# Editing a nanobody against a Planctomycetaceae thioesterase

The target is a thioesterase from a Planctomycetaceae bacterium: MLSEHQIQIRVGYHEVDSMGRLYHGHYFTYFEKARLELLRASGRNYRDLEEAGHFVVVTQCGCRFLAAARYDDLLTVRVVVGEVRGARAEHEYQVFNQDNLIALGHATLAMVDRDGKVRRLPPSWRTAAPSGDDPE

The starting nanobody, numbered sequentially like the target: QVQLQESGGGLVQPGGSLRLSCAASGFTFSKYYMRWYRQAPGEEREFVAFIDSNGRYANYADSVKGRFTISRDNGKNTLYLQMNSLKPEDTAVYFCVADTFRSPSSWGQGTQVTVSS

Modelled complex:
Amino acid sequence: MLSEHQIQIRVGYHEVDSMGRLYHGHYFTYFEKARLELLRASGRNYRDLEEAGHFVVVTQCGCRFLAAARYDDLLTVRVVVGEVRGARAEHEYQVFNQDNLIALGHATLAMVDRDGKVRRLPPSWRTAAPSGDDPE
Amino acid sequence: QVQLQESGGGLVQPGGSLRLSCAASGFTFSKYYMRWYRQAPGEEREFVAFIDSNGRYANYADSVKGRFTISRDNGKNTLYLQMNSLKPEDTAVYFCVADTFRSPSSWGQGTQVTVSS
């Protein structure tokens, strides 16, 4: 699995509020898109995982908003694979507007089966990079 | 608690160089994203540079690309900004900023850089 991936997303007219600012909820959609493209760039397909009975769920997520984005801005969304411990993976997200950091995000992911039972993440979901400790 | 102390500012002629340092304590430095911001009198704070927690990825404002280099030494808990080819427009107070998703951004007190002929 790749340890990071970037995508570009242009902010659409339907994604902005009456002041032309990107609505904060869409950042989570952007994070999902970046995560899906990380998986694809790593040679995997989320639909095929689900057909094999493996489901990825988000157990916790958040975003800190540092600056606004507006209609027609071209954003870079970077996903970084953090720690992978047993059935849990941490992803971090950075959103740039022309190199300026405008948001920091995170998600905690778990793998479950069709019955909702938590499963260990397969070795192919781990990166070659060593995991570090996070602040508690 | 997060503590950030900038140093290395001063007066320099146009075309000169300075190296800013930011000493960090009270947190696990290697887990934090770091940024440099600057603020000229009467202006809003302006983004200068970003570096990720392991130093493998960096971004710069267009106004400083090719002249400034952000770096970090996680063994010394220190962030750096090498500033070359300085211009009067670079005159500002420079702040280091520590970020995680878990807590509000932490800011240093700043160091003054003055570029004057």

Every structure and binding effect described here comes from computation rather than measurement.

## 1. Tyr57Asp

Problem: With the starting nanobody as the template, what does Tyr57Asp do in CDR2?

Solution: Predicted affinity is far lower. The binder's Tyr57 rests against the target's Arg78 and Phe96, while the aspartate candidate has no reliable bound pose. A negative charge might seem a good match for arginine, but the short side chain probably cannot replace the ring's broad surface.

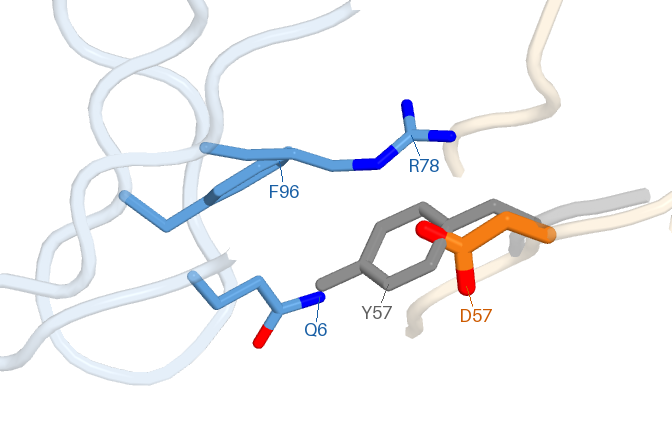
Tyr57Asp overlaid on the template's pose, with the old side chain in gray, the new one in orange, and target Gln6, Arg78 and Phe96 in blue. Dashes in these pictures mark polar contacts in a single prediction; a bond that most other predictions lack is treated as absent in the text.

## 2. Ser103Glu

Problem: How does the binder respond to Ser103Glu in CDR3?

Solution: Predicted affinity is about the same, and the template stays. Serine and glutamate both hydrogen-bond to the target's Arg64 through their backbone, which likely explains why the side chain matters little.

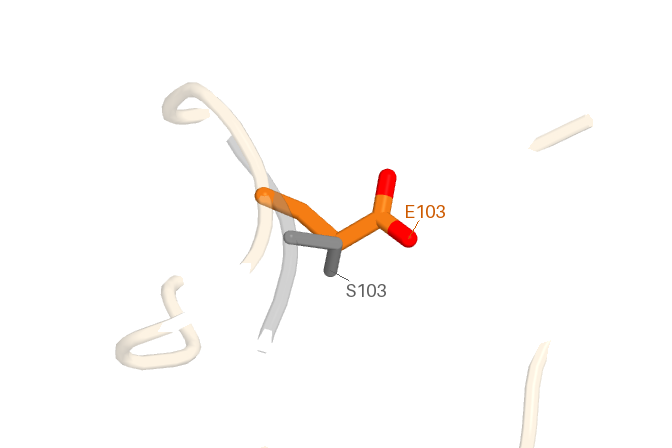
Ser103Glu, with no target residue near enough to be drawn.

## 3. Phe50Tyr

Problem: What follows from Phe50Tyr, which adds a hydroxyl to a CDR2 ring?

Solution: A large predicted loss. Phe50 nestles against the target's Gln94, Phe96 and Leu101, and with tyrosine the complex cannot be modelled with confidence. The hydroxyl may crowd this largely nonpolar patch, or be buried without a hydrogen-bond partner.

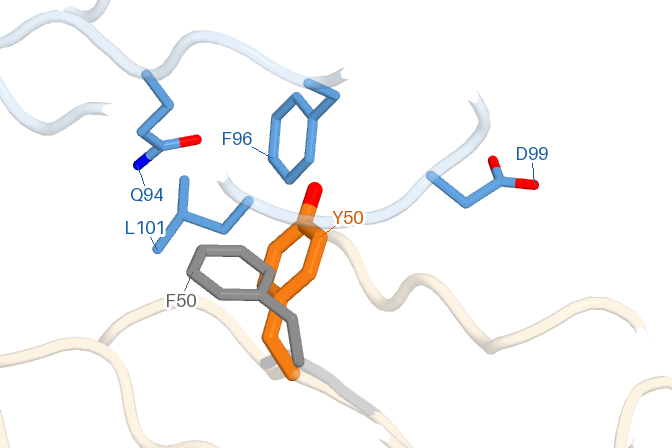
Phe50Tyr overlaid on the template's pose, beside target Gln94, Phe96, Asp99 and Leu101.

## 4. Asn59Ser + Ser105Asp

Problem: How does Asn59Ser + Ser105Asp fare, with one edit in CDR2 and one in CDR3?

Solution: Predicted affinity is much lower. In the template, Asn59 lies against the target's Asp99 and hydrogen-bonds to its backbone, while Ser105 only grazes target Arg64 and Leu66. Shortening Asn59 could weaken that fit, but the candidate has no dependable pose, and the two edits cannot be separated.

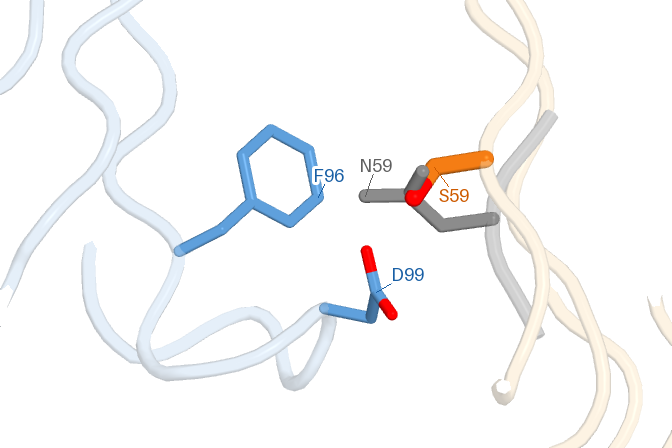
Asn59Ser, shown with target Phe96 and Asp99.

## 5. Phe50Tyr + Tyr57Glu

Problem: What happens when CDR2 takes Phe50Tyr + Tyr57Glu?

Solution: The predicted loss is large. Both original rings touch the target's Phe96, and no convincing pose emerges once they are changed. Phe50Tyr was damaging alone, so this says little about glutamate, except that it offers no rescue.

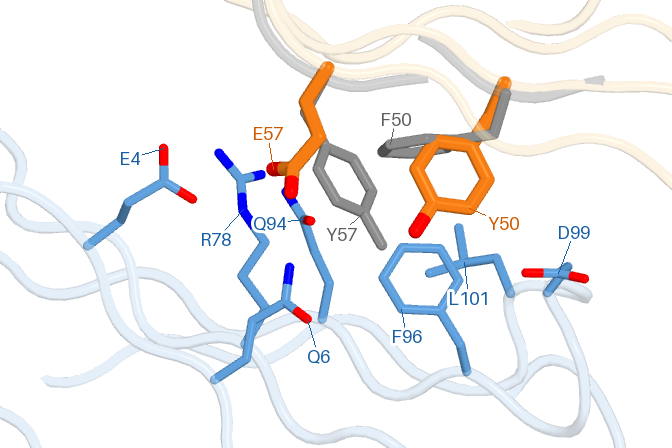
Phe50Tyr + Tyr57Glu overlaid on the template's pose, with target residues including Arg78, Gln94, Phe96 and Leu101.

## 6. Arg56Tyr + Asp99Pro

Problem: What is the effect of Arg56Tyr in CDR2 together with Asp99Pro in CDR3?

Solution: Predicted affinity is far lower. The binder's Arg56 only brushes target Ser3, and the binder's Asp99 hardly reaches target Arg64 and Leu104. Such light contacts do not explain why the pose becomes uncertain. Proline restricts the backbone and might reshape CDR3, though either edit could be responsible.

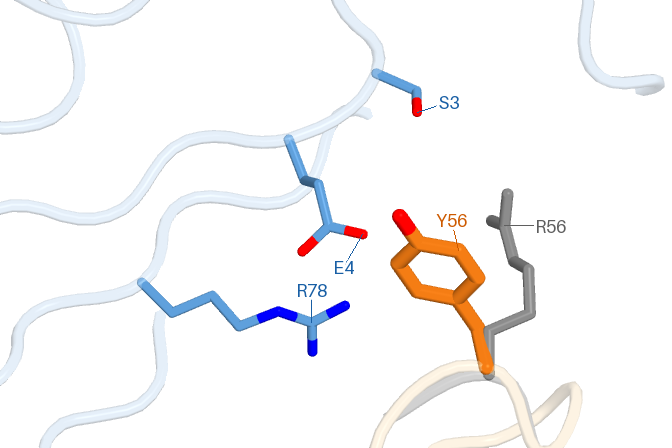
Arg56Tyr overlaid on the template's pose, near target Ser3, Glu4 and Arg78.

## 7. Tyr32Phe + Asp99Asn

Problem: How do two conservative edits in CDR1 and CDR3, Tyr32Phe + Asp99Asn, play out?

Solution: They bring a large predicted loss and leave no trustworthy pose. The binder's Tyr32 has no lasting target contact and its Asp99 only marginal ones, so the contacts give no explanation. One of the two may help hold the loops in shape.

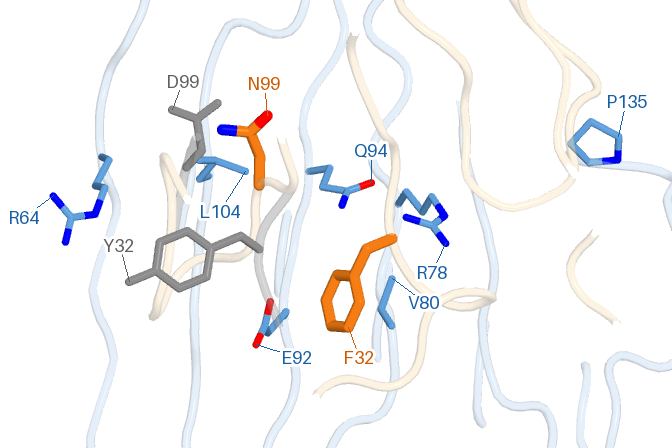
Tyr32Phe + Asp99Asn, with target residues including Arg64, Glu92, Gln94 and Leu104.

## 8. Phe101Trp

Problem: What does Phe101Trp, a larger ring in CDR3, do?

Solution: Predicted affinity is higher, and this candidate becomes the template. Phe101 leans on the target's His106, and tryptophan keeps that contact while also reaching target Leu104. Its fused rings probably cover more of this strand's surface.

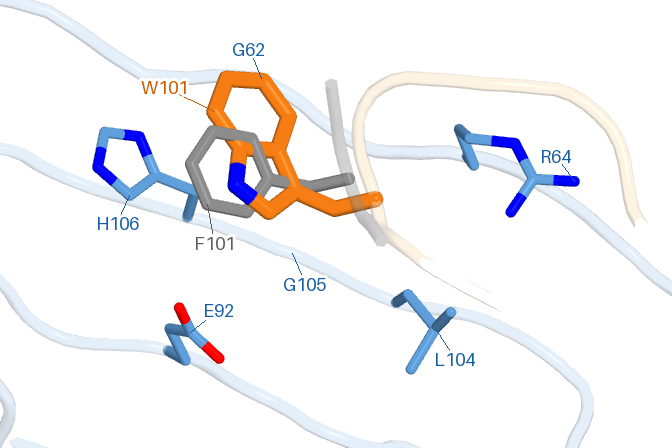
Phe101Trp, with target residues including Gly62, Leu104 and His106.

## 9. Tyr33Val + Trp101Phe

Problem: What comes of Tyr33Val in CDR1, combined with the reversal Trp101Phe?

Solution: A large predicted loss. Tyr33 hydrogen-bonds to the target's Glu92 and lies against Gln94 and Leu104, while Trp101 covers Leu104 and His106. The candidate has no reliable pose. Because the starting design held a pose with Phe101, that points to Val33, which lacks both tyrosine's reach and its hydroxyl.

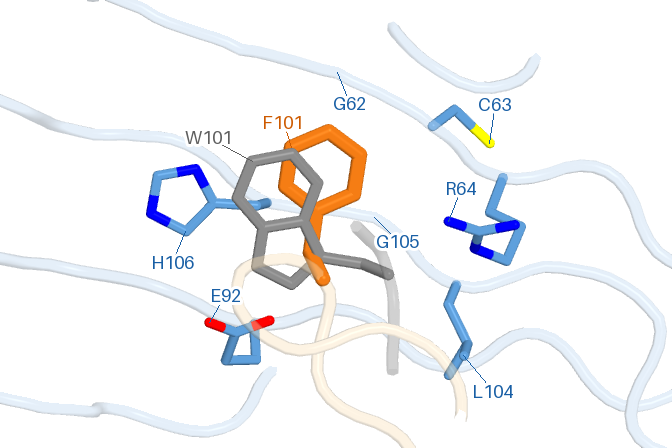
Trp101Phe, with target residues including Gly62, Leu104 and His106.

## 10. Tyr33His

Problem: How does Tyr33His compare with the template?

Solution: Its predicted affinity is much lower, and its placement on the target is uncertain. Histidine is aromatic and can hydrogen-bond, but it is shorter than tyrosine. It probably cannot reach target Glu92 while also filling the space beside Gln94 and Leu104.

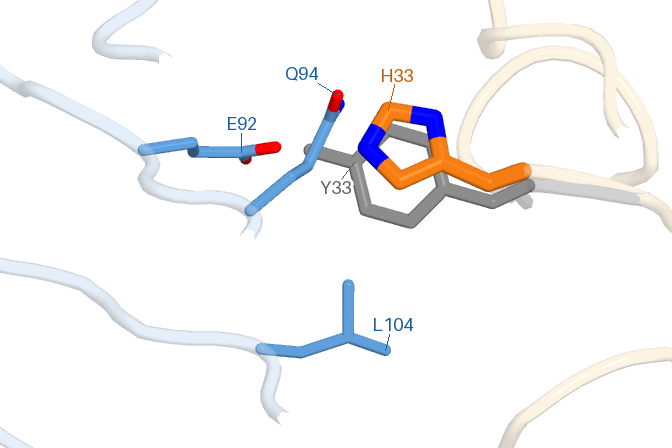
Tyr33His overlaid on the template's pose, beside target Glu92, Gln94 and Leu104.

## 11. Trp101Gln + Arg102Tyr

Problem: What do the adjacent CDR3 edits Trp101Gln + Arg102Tyr do?

Solution: The result is a large predicted loss, without a credible pose. Trp101 sits on the target's Leu104 and His106, whereas Arg102 just skims Arg64. Trading the broad ring for a flexible, polar glutamine is the likelier cause, but this pair alone cannot establish that.

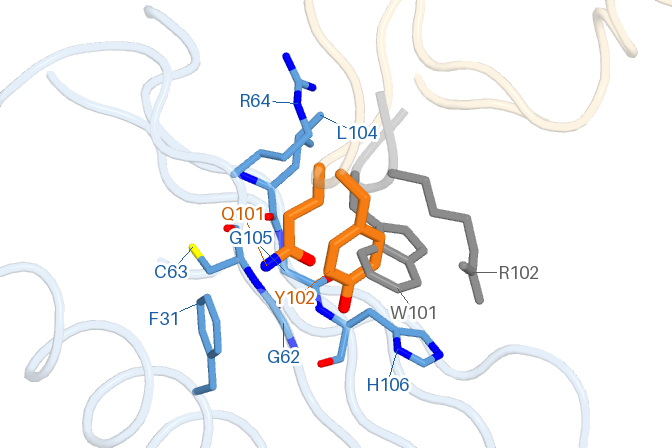
Trp101Gln + Arg102Tyr overlaid on the template's pose, with target residues including Arg64, Leu104 and His106.

## 12. Ser53Thr + Tyr57Phe

Problem: How does Ser53Thr + Tyr57Phe in CDR2 turn out?

Solution: It gives a predicted gain, and both edits pass into the template. Neither serine nor threonine at 53 makes steady target contact. Tyr57 hydrogen-bonds to target Gln6 in the outgoing template, while Phe57 packs against it instead and still covers Arg78 and Phe96.

Elsewhere, the binder's Tyr33 gains a hydrogen bond to target Gln94, Trp101 reaches Gly62, and Ser105 hydrogen-bonds to Arg64. The whole binder may be settling a little differently, and neither edit can claim the credit alone.

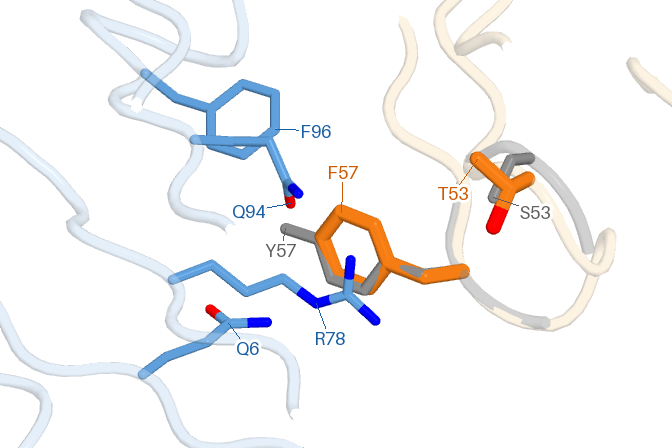
Ser53Thr + Tyr57Phe, with target Gln6, Arg78, Gln94 and Phe96.

## 13. Arg102Asn

Problem: What happens when Arg102Asn removes a positive charge from CDR3?

Solution: Predicted affinity is essentially unchanged, so the template keeps arginine. Both side chains only graze the target's Arg64, suggesting that this position contributes little.

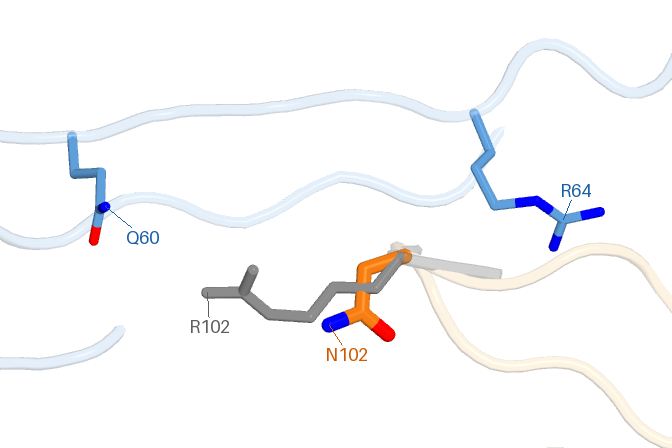
Arg102Asn, near target Gln60 and Arg64.

## 14. Tyr33Phe + Phe57Leu

Problem: How does the binder take Tyr33Phe + Phe57Leu?

Solution: Predicted affinity is far lower. Phe33 touches target Glu92 and Leu104 but, lacking a hydroxyl, loses tyrosine's hydrogen bonds to Glu92 and Gln94. Leu57 keeps target Arg78 and Phe96 but loses Gln6. The framework's Phe47 also comes away from target Asp99 and Asn100. Either edit could contribute, though the lost hydrogen bonds fit the pattern that every candidate replacing Tyr33 fares poorly.

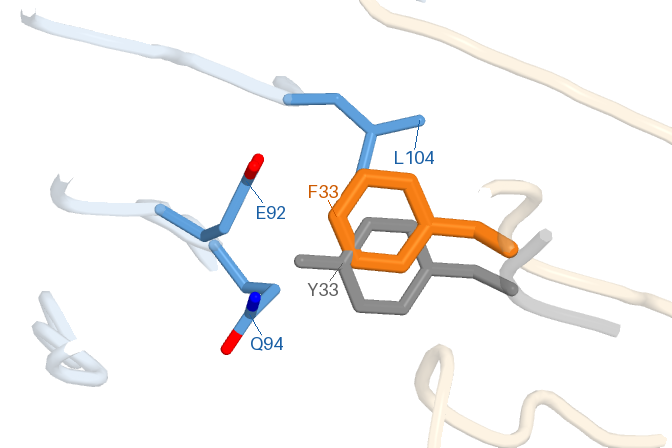
Tyr33Phe, with target Glu92, Gln94 and Leu104.

## 15. Arg102Tyr

Problem: What does Arg102Tyr do by itself?

Solution: There is no clear predicted gain or loss, and the template stands. Like arginine, tyrosine makes only glancing contact with target Arg64. This strengthens the suspicion that Trp101Gln caused the loss in candidate 11, although that was made on an earlier template.

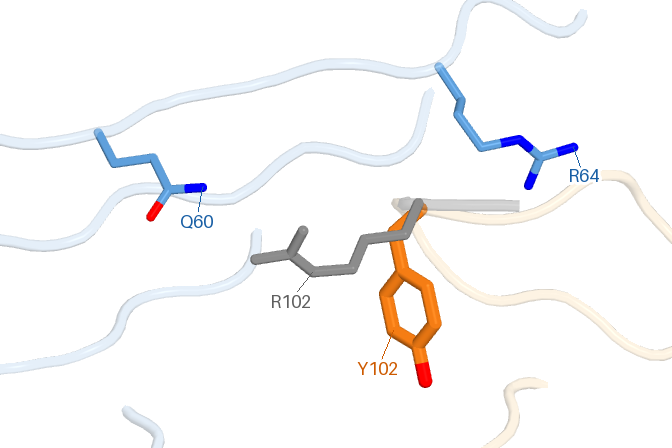
Arg102Tyr, near target Gln60 and Arg64.

## 16. Asn59Ser + Ser105Tyr

Problem: Where does Asn59Ser + Ser105Tyr leave the design?

Solution: With a large predicted loss. Ser59 still touches target Phe96 and hydrogen-bonds to the backbone of target Asp99, but no longer packs against that aspartate. Tyr105 loses serine's hydrogen bond to target Arg64.

The binder's Phe47 trades target Asp99 for Leu101, Phe57 loses Gln6, and Trp101 gains a backbone hydrogen bond to Arg64, apparently too little to compensate. Asn59Ser now appears in two unfavorable candidates, but always alongside an edit at 105, so the cause remains open.

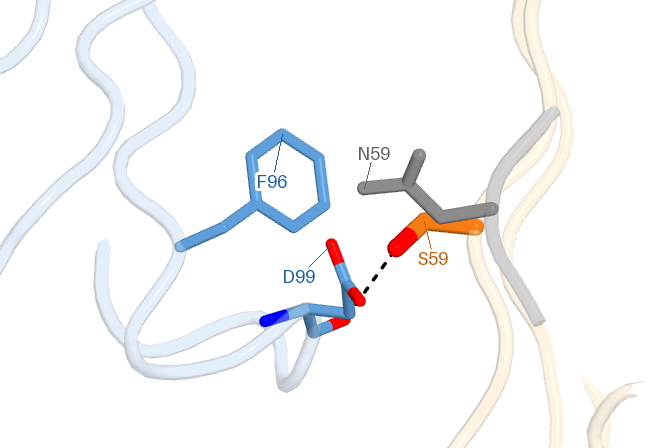
Asn59Ser, beside target Phe96 and Asp99.

## 17. Phe57Glu

Problem: What is the effect of Phe57Glu in CDR2?

Solution: Predicted affinity is much lower. Phe57 spans the target's Gln6, Arg78 and Phe96, and the glutamate candidate finds no dependable pose. As with aspartate, the chance of pairing with Arg78 does not seem to make up for losing the ring.

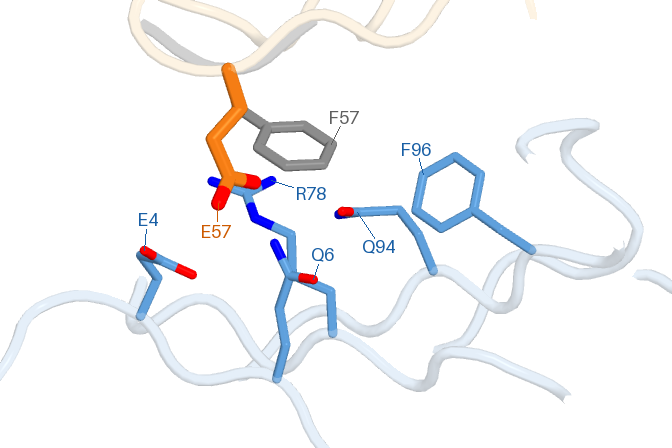
Phe57Glu overlaid on the template's pose, with target residues including Gln6, Arg78 and Phe96.

## What this target wants from a binder

The best design is candidate 12, which carries Ser53Thr + Tyr57Phe + Phe101Trp. Its predicted affinity is far higher than the starting nanobody's, and its interface is modelled with moderate confidence.

Its sequence: QVQLQESGGGLVQPGGSLRLSCAASGFTFSKYYMRWYRQAPGEEREFVAFIDTNGRFANYADSVKGRFTISRDNGKNTLYLQMNSLKPEDTAVYFCVADTWRSPSSWGQGTQVTVSS

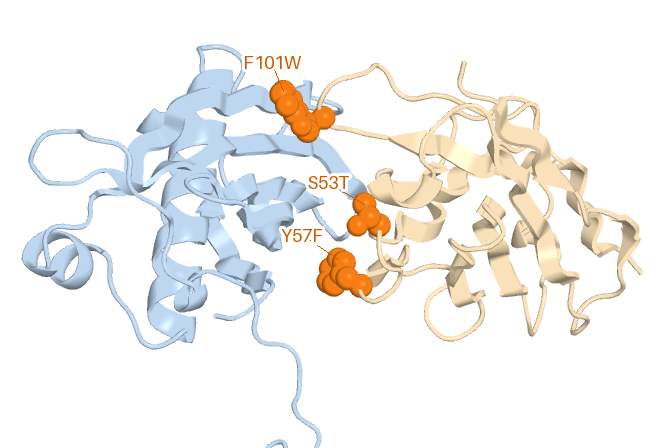
The final complex, with the target in pale blue, the binder in pale orange and the side chains that differ from the start as orange spheres.

The predictions favor aromatic side chains laid across the target's strands, each suited to its own site. Binder position 33 prefers tyrosine, which hydrogen-bonds to target Glu92 and Gln94. Position 50 prefers phenylalanine to tyrosine against Gln94, Phe96 and Leu101. Position 57 does well with a ring over Gln6, Arg78 and Phe96, best so far as phenylalanine alongside Thr53. Position 101 favors tryptophan, spanning Gly62, Leu104 and His106.

Polar contacts surround these rings. The binder's Asp52 and Lys65 form salt bridges with target Arg78 and Asp99 respectively, and its Tyr37 hydrogen-bonds to Asn100, though none of these was edited. Binder Asn59 holds the backbone of target Asp99, while Ser105 and the backbones of Thr100 and Ser103 engage target Arg64.

Binder positions 102 and 103 tolerate the edits tried, without a predicted gain. The predictions argue against acidic residues at 57, an added hydroxyl at 50, and smaller side chains at 33 or 101. They also suggest caution at binder positions 32, 56, 59, 99 and 105, where paired edits bring large predicted losses even when the original residues have little contact with the target.